# Substitutions in a minibinder against immunity protein 26

The target was immunity protein 26 of a polymorphic toxin system from Bacteroidota, or possibly one domain of it. Its site consisted mainly of strands and adjoining loops, with exposed hydrophobic side chains set among polar and charged ones.

Target sequence: MIKSQLILDIFDLIFEDFEFEERLRHQIPFLKEGKTEHSTIGLFVYFDAERGIEKYKIPTENIETKDINGNAIERIDGVHLKNSELKILADINVHIKAGIIDCVEIWNMINDYPTTEPSKYELEQVWVKSKKRKLIRD

Starting 83-residue minibinder: MSLMEILSRLANKMRDNGLNPEEAKRARDYFVELVAERFGGRPIKDFDLDDPEEAEALAEVAEEVMEEVEREIERIRERRKRR

Backbone model:
């Protein structure tokens, strides 16, 4: 089970109105946080999937992007993370690999990303036809 | 374009060009440097992003430098050794 409130909040906003939204949301209870890869500008949080997640796999036959092993990859974008005190204005993607949620990618575009997950933040949907929802944790 | 839209476009350009973390840092730093030059060396992180006037000023400059940063992203990709 995912423990990070930030990751859960990202999923809440980023999957809205995506074609396979319902199936992706059903995958979330089967995920647990695995490896975190830190970079200077951000990080990748990878997930380990529990048994049973495969019934919520999304179709990937129309996805043109492949990883090094030939697995189809989808990137879902459209959420920004802001925390002015920590100097964060970051772009967020969720990677779907072979139809299963694989990782969350956070890239801070204005400064180095902190090594400790922020507990205070604002998330905002930024794609054109979104509801422009904001989610604030303070 | 808003500051958020410009940043999304640049981040996606870096991803679409397959930049690794070191290359992404170079492109991001170049963007930050170009913007700071237009403000007498004041870096983006020192602006009040919650102030609409400061965010708008940043967006105007970010839009002015956007094409140059995109060209740098392409140059970084072209310099990559393939093995």
């Amino acid at each position: 089970m995912i423990k990070s409130q930030l990751i859960l909040d990202i999923f809440d906003l980023i999957f809205e109105d995506f074609e396979f939204e319902e199936r992706l949301r059903h995958q979330i209870p089967f995920l647990k946080e695995g490896k975190t890869e830190h970079s200077t500008i951000g990080l990748f949080v990878y997930f380990d999937a529990e048994r049973g997640i495969e019934k919520y796999k999304i179709p990937t036959e129309n996805i043109e992007t492949k990883d090094i092993n030939g697995n189809a990859i989808e990137r879902i974008d459209g959420v920004h993370l802001k925390n002015s005190e920590l100097k964060i204005l970051a772009d967020i993607n969720v990677h779907i690999k072979a139809g299963i949620i694989d990782c969350v990618e956070i890239w801070n575009m204005i400064n180095d990303y902190p090594t400790t997950e922020p507990s205070k933040y604002e998330l905002e949907q930024v794609w054109v036809k979104s509801k422009k929802r904001k989610l604030i944790r303070d | 374009m808003s500051l958020m839209e410009i940043l999304s476009r640049l981040a996606n350009k870096m991803r679409d060009n397959g930049l690794n973390p070191e290359e992404a840092k170079r492109a991001r730093d170049y963007f930050v440097e170009l913007v700071a030059e237009r403000f007498g060396g004041r870096p983006i992180k020192d602006f009040d992003l919650d102030d609409p006037e400061e965010a708008e000023a940043l967006a105007e400059v970010a839009e002015e430098v956007m094409e140059e940063v995109e060209r740098e992203i392409e140059r970084i990709r072209e310099r990559r050794k393939r093995r």

The binder's first helix lay against the strands, meeting target L89, D91 and W107. Its second helix met the target loops around I41 and M109, and a binder loop reached target K82, K87 and I110. All structures and binding effects described here were inferred by computation, and none was measured.

1. The predicted binding change for A11K was a large decrease. Binder A11, in the first helix, rested against target D91. The lysine formed a salt bridge with that aspartate, hydrogen-bonded to target N93 and touched target W107. However, binder R15 and S8 lost their polar links to target D91, and binder N12 lost its hydrogen bond to target D77. The lysine probably crowded an existing network and competed for an aspartate that already had partners.

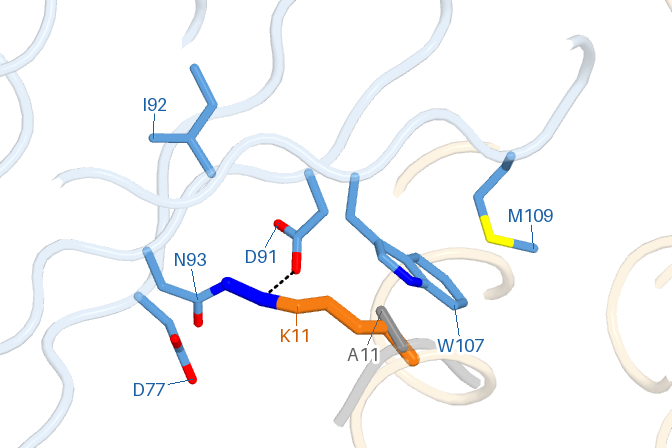
A11K near target D91, N93 and W107, with the old side chain in gray, the new one in orange and target residues in blue. The close-ups each come from a single predicted structure, whose polar contacts are dashed; only those that persist from model to model count as bonds in the text.

2. The candidate carrying N12F was predicted to destabilize binding. Binder N12, in the first helix, had hydrogen-bonded to target D77, whereas phenylalanine had no side-chain donor and found no lasting contact. Binder R15 also lost its packing against target R75 and E105. The ring apparently offered nothing in return for the polar link it removed.

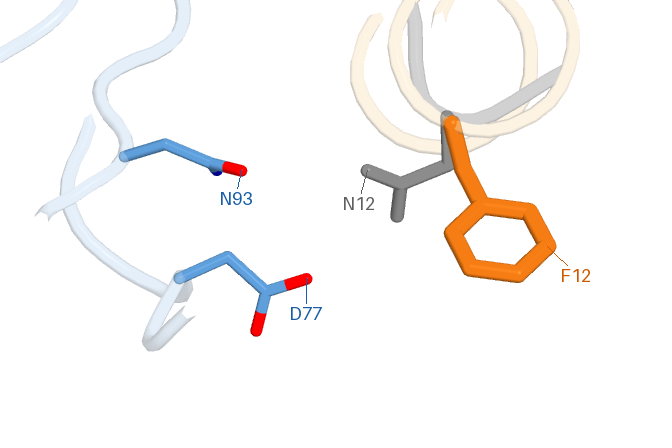
N12F with target D77 and N93.

3. With A11V installed, the binder was expected to be far inferior. Valine kept alanine's contact with target D91 and added target W107 and M109, but binder R15 no longer lay against that tryptophan. A branched side chain may have been too bulky here, and valine also suits a helix less well than alanine does.

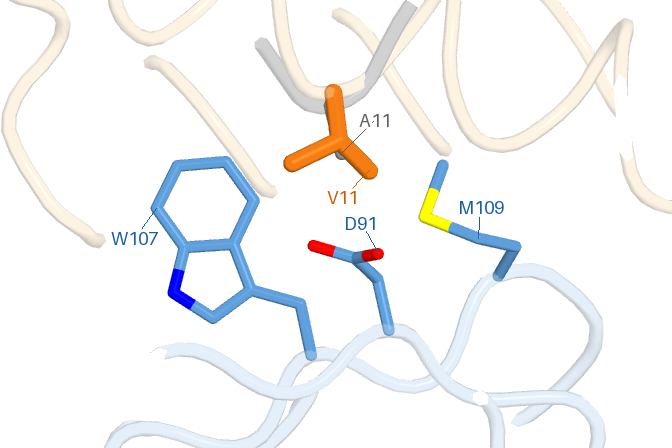
A11V with target D91, W107 and M109.

4. For R15P, computed binding fell sharply. Binder R15 had extended from the first helix to form salt bridges with target D91 and E105, hydrogen-bond to target N93 and lie against target R75 and W107. Proline retained only the tryptophan contact. Leaving the acidic pair without its arginine was the likely cost, perhaps compounded by proline's tendency to break helices.

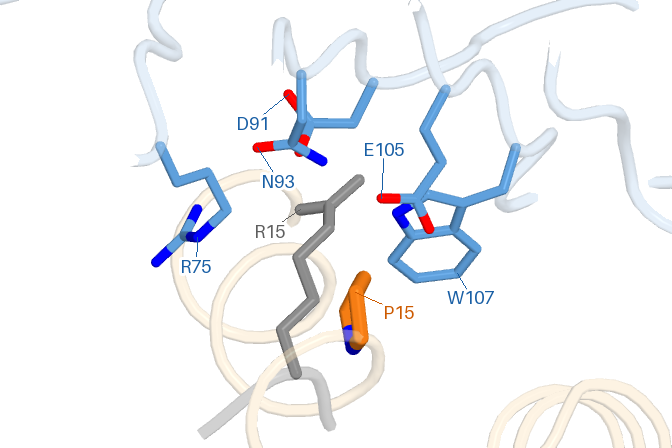
R15P with target R75, D91, N93, E105 and W107.

5. The L3Y candidate was modelled as roughly neutral for binding. Near the start of the first helix, leucine and tyrosine both leaned on target L89. Binder L10 gained a contact with target M109, while binder S8 lost its hydrogen bond to target D91. Either side chain seemed able to cover this hydrophobic spot, and the substitution was not kept.

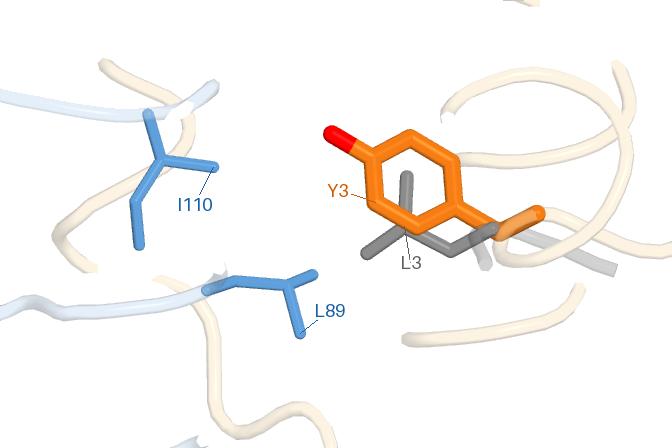
L3Y with target L89 and I110.

6. With R15N in place, the model gave an inferior binder. The short, neutral asparagine touched only target R75, giving up arginine's salt bridges to target D91 and E105 and its contacts with target N93 and W107. Binder M14 also lost its hold on target W107. Polarity alone apparently could not replace arginine's reach and charge.

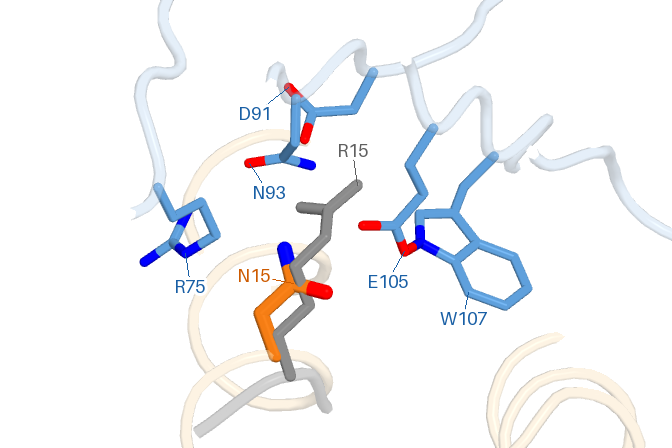
R15N with target R75, D91, E105 and W107.

7. Predicted binding decreased with I44T. In the binder's loop, isoleucine had made a hydrophobic contact with target I110, and threonine instead hydrogen-bonded to that residue's backbone. Other contacts shifted both ways: binder L7 reached target I110, for example, while binder R28 lost its packing against target N111. The new hydrogen bond, formed in competition with water, probably did not repay the lost nonpolar contact.

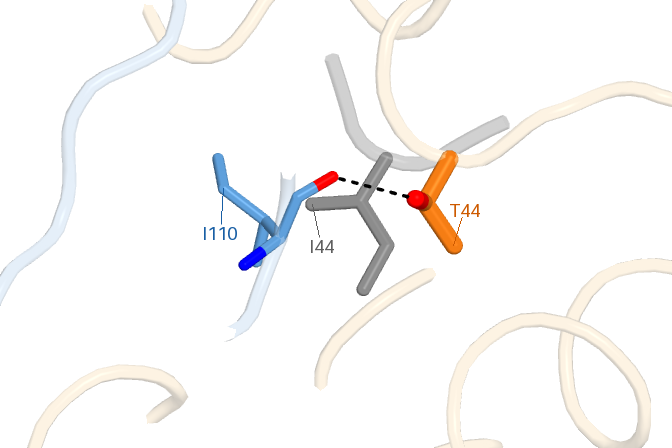
I44T with target I110.

8. The R15Q candidate was computed to be strongly destabilizing for binding. Glutamine preserved the hydrogen bond to target N93 but none of arginine's salt bridges or packing, and neighboring binder D16 lost its salt bridge to target R75. This again suggested a need for a long, positive side chain. The contacts did not clearly explain why glutamine fared worse than asparagine.

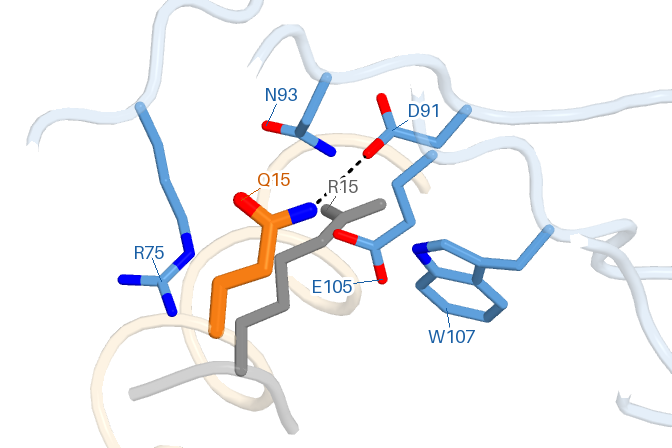
R15Q with target R75, D91, N93 and E105.

9. Carrying R28Y, the binder was predicted to be much poorer. Binder R28, in the second helix, had lain against target I41, M109 and N111, hydrogen-bonded to the backbone of target N108 and N111, and paired with target D112. The variant could not be placed reliably on the target, so its contacts were unknown. A rigid, neutral ring would be unlikely to reproduce those polar links.

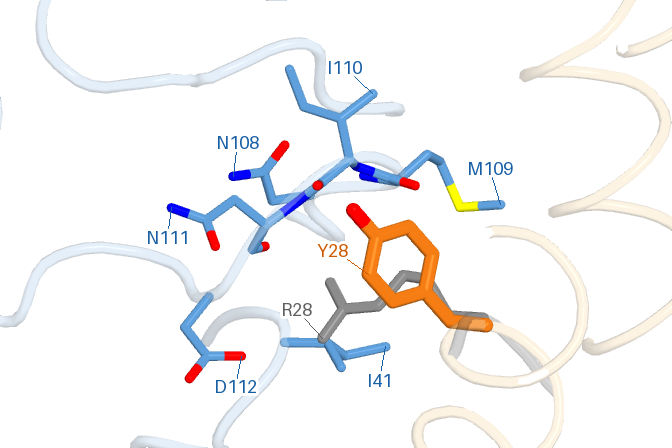
R28Y, laid onto the earlier design's pose, with target I41, N108, M109, N111 and D112.

10. The computed binding change for K25A was an increase. In the second helix, lysine had pressed against target T40 and I41, which alanine only grazed. Binder A24 now met target I41, although binder D29 came near the like-charged target D112. Removing the long side chain may have let the helix settle more comfortably against this loop. This became the best design so far, and K25A was carried forward.

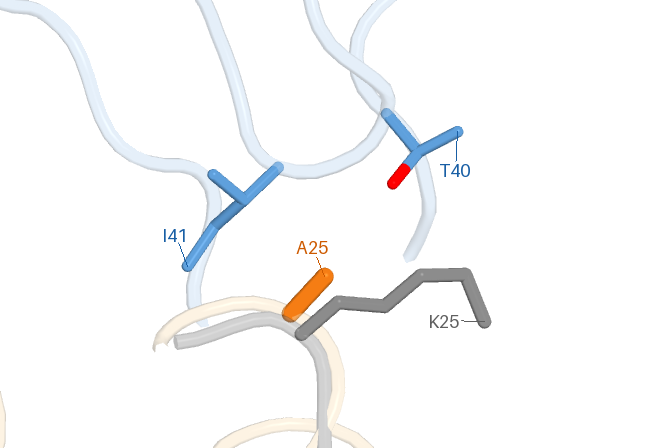
K25A with target T40 and I41.

11. The candidate adding A11M was predicted to weaken binding. In the best design so far, binder A11 touched target D91 and M109. Methionine kept both and added target W107, while binder R28 lost its packing against target N111. As with lysine and valine, extra contact brought no benefit, suggesting that the position had room only for a small residue.

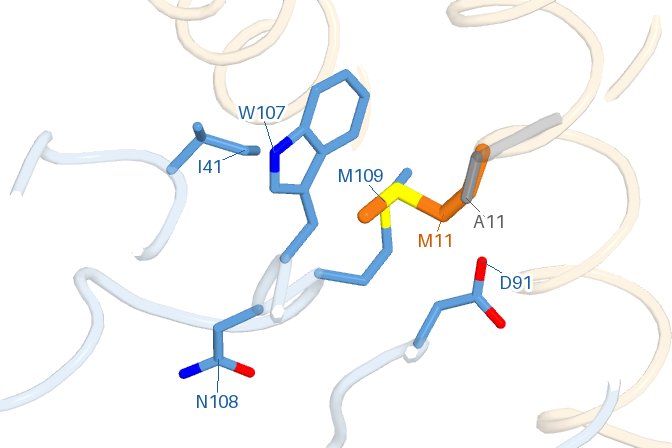
A11M with target D91, W107 and M109.

12. With F31M installed, the binder was expected to be about equivalent. At this second-helix position, phenylalanine and methionine each only brushed target M109, and no other contact changed. The position seemed too peripheral for this hydrophobic exchange to matter, and phenylalanine was retained.

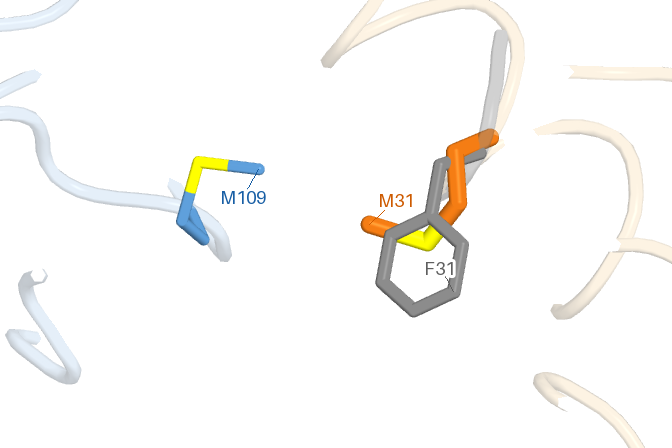
F31M with target M109.

13. Modelled binding dropped steeply with R28I. Isoleucine still lay against target I41 and M109, but arginine's hydrogen bonds to the backbone of target N108 and N111 were gone, as was its salt bridge to target D112. Binder D29 no longer sat near that aspartate, yet this did not rescue the candidate. Together with R28Y, the result implied that arginine's charged tip supplied something hydrophobic bulk could not.

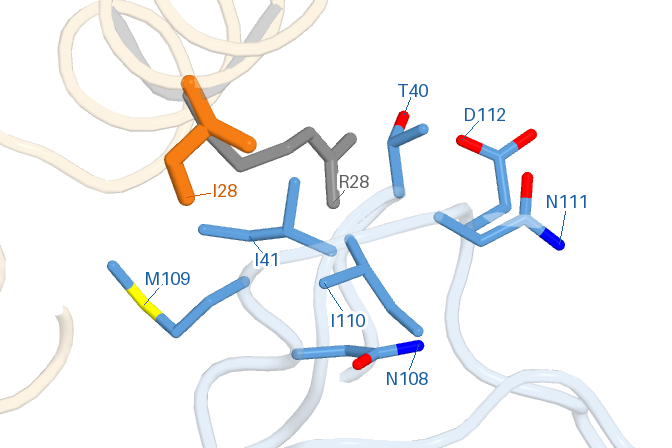
R28I with target I41, N108, M109, N111 and D112.

14. The M4Y candidate was predicted to be about neutral for binding. Early in the first helix, tyrosine rested on target H80 and L89 just as methionine had, and binder L10 picked up target M109. The ring apparently offered no advantage on the same surface, and it was not carried forward.

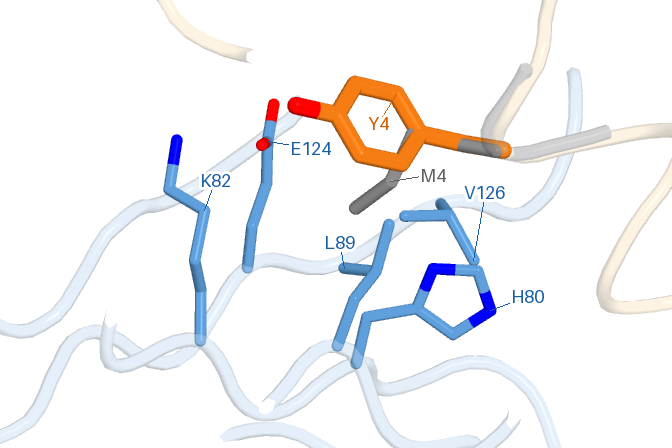
M4Y with target H80, L89 and V126.

15. With M4A installed, the model gave a superior binder. Alanine gave up methionine's contacts with target H80 and L89 and met target V126 instead, with no changes elsewhere. The contacts alone did not explain the gain, though a small, helix-favoring residue may have fitted more easily than methionine or tyrosine. M4A joined K25A in the best design so far.

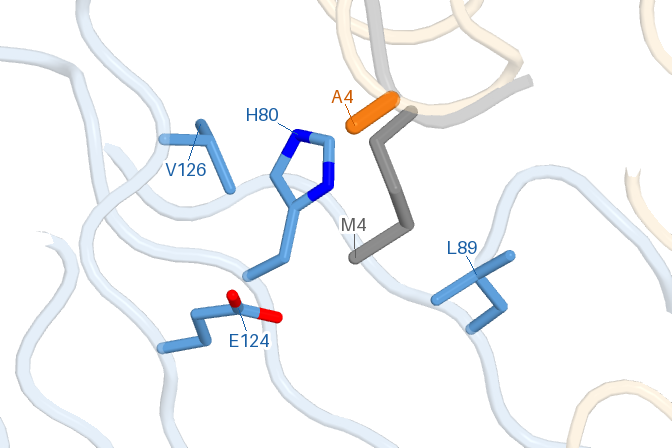
M4A with target H80, L89 and V126.

16. For M14A, the predicted change in binding was a decrease. Binder M14, in the first helix, had covered target W107 and M109, whereas alanine scarcely reached the tryptophan. Binder L10, A11 and R28 made new contacts on this patch, but binder A11 lost target M109 and binder A24 lost target I41. The neighbors apparently could not replace methionine's hydrophobic cover.

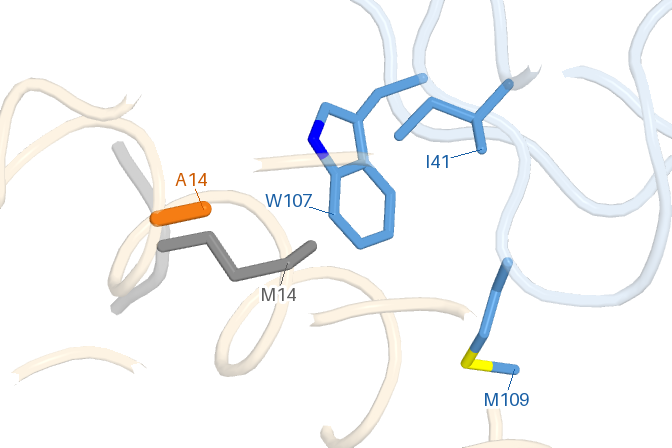
M14A with target I41, W107 and M109.

The best design overall combined M4A and K25A. It was predicted to bind far better than the starting design, and its interface was modelled with confidence.

Final sequence: MSLAEILSRLANKMRDNGLNPEEAARARDYFVELVAERFGGRPIKDFDLDDPEEAEALAEVAEEVMEEVEREIERIRERRKRR

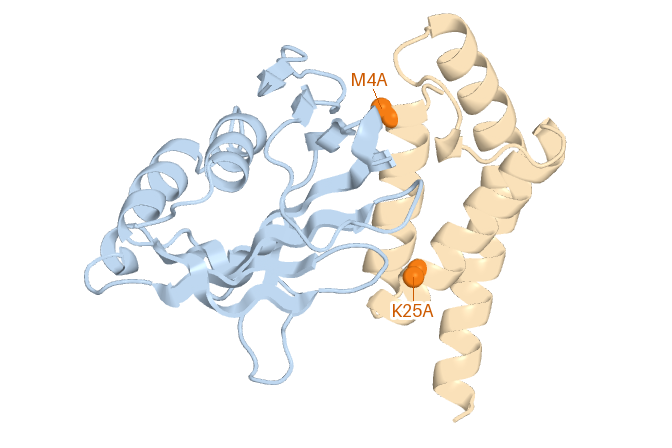
The final complex, with the target in pale blue, the binder in pale orange and the side chains changed by M4A and K25A as orange spheres.

Against this target, the predictions favored a binder with two arginine anchors: R15 paired with target D91 and E105, and R28 engaging target D112 and the backbone of target N108 and N111. They also favored hydrophobic cover, with binder M14 over target W107 and M109 and binder I44 against target I110, along with a hydrogen-bonding residue at binder position 12 facing target D77. Alanine was preferred at binder positions 4, 11 and 25, while positions 3 and 31 tolerated the exchanges tried. The predictions argued against replacing either arginine, enlarging binder A11, trimming binder M14, or swapping polar and nonpolar character at binder positions 12 and 44, even when doing so created new contacts.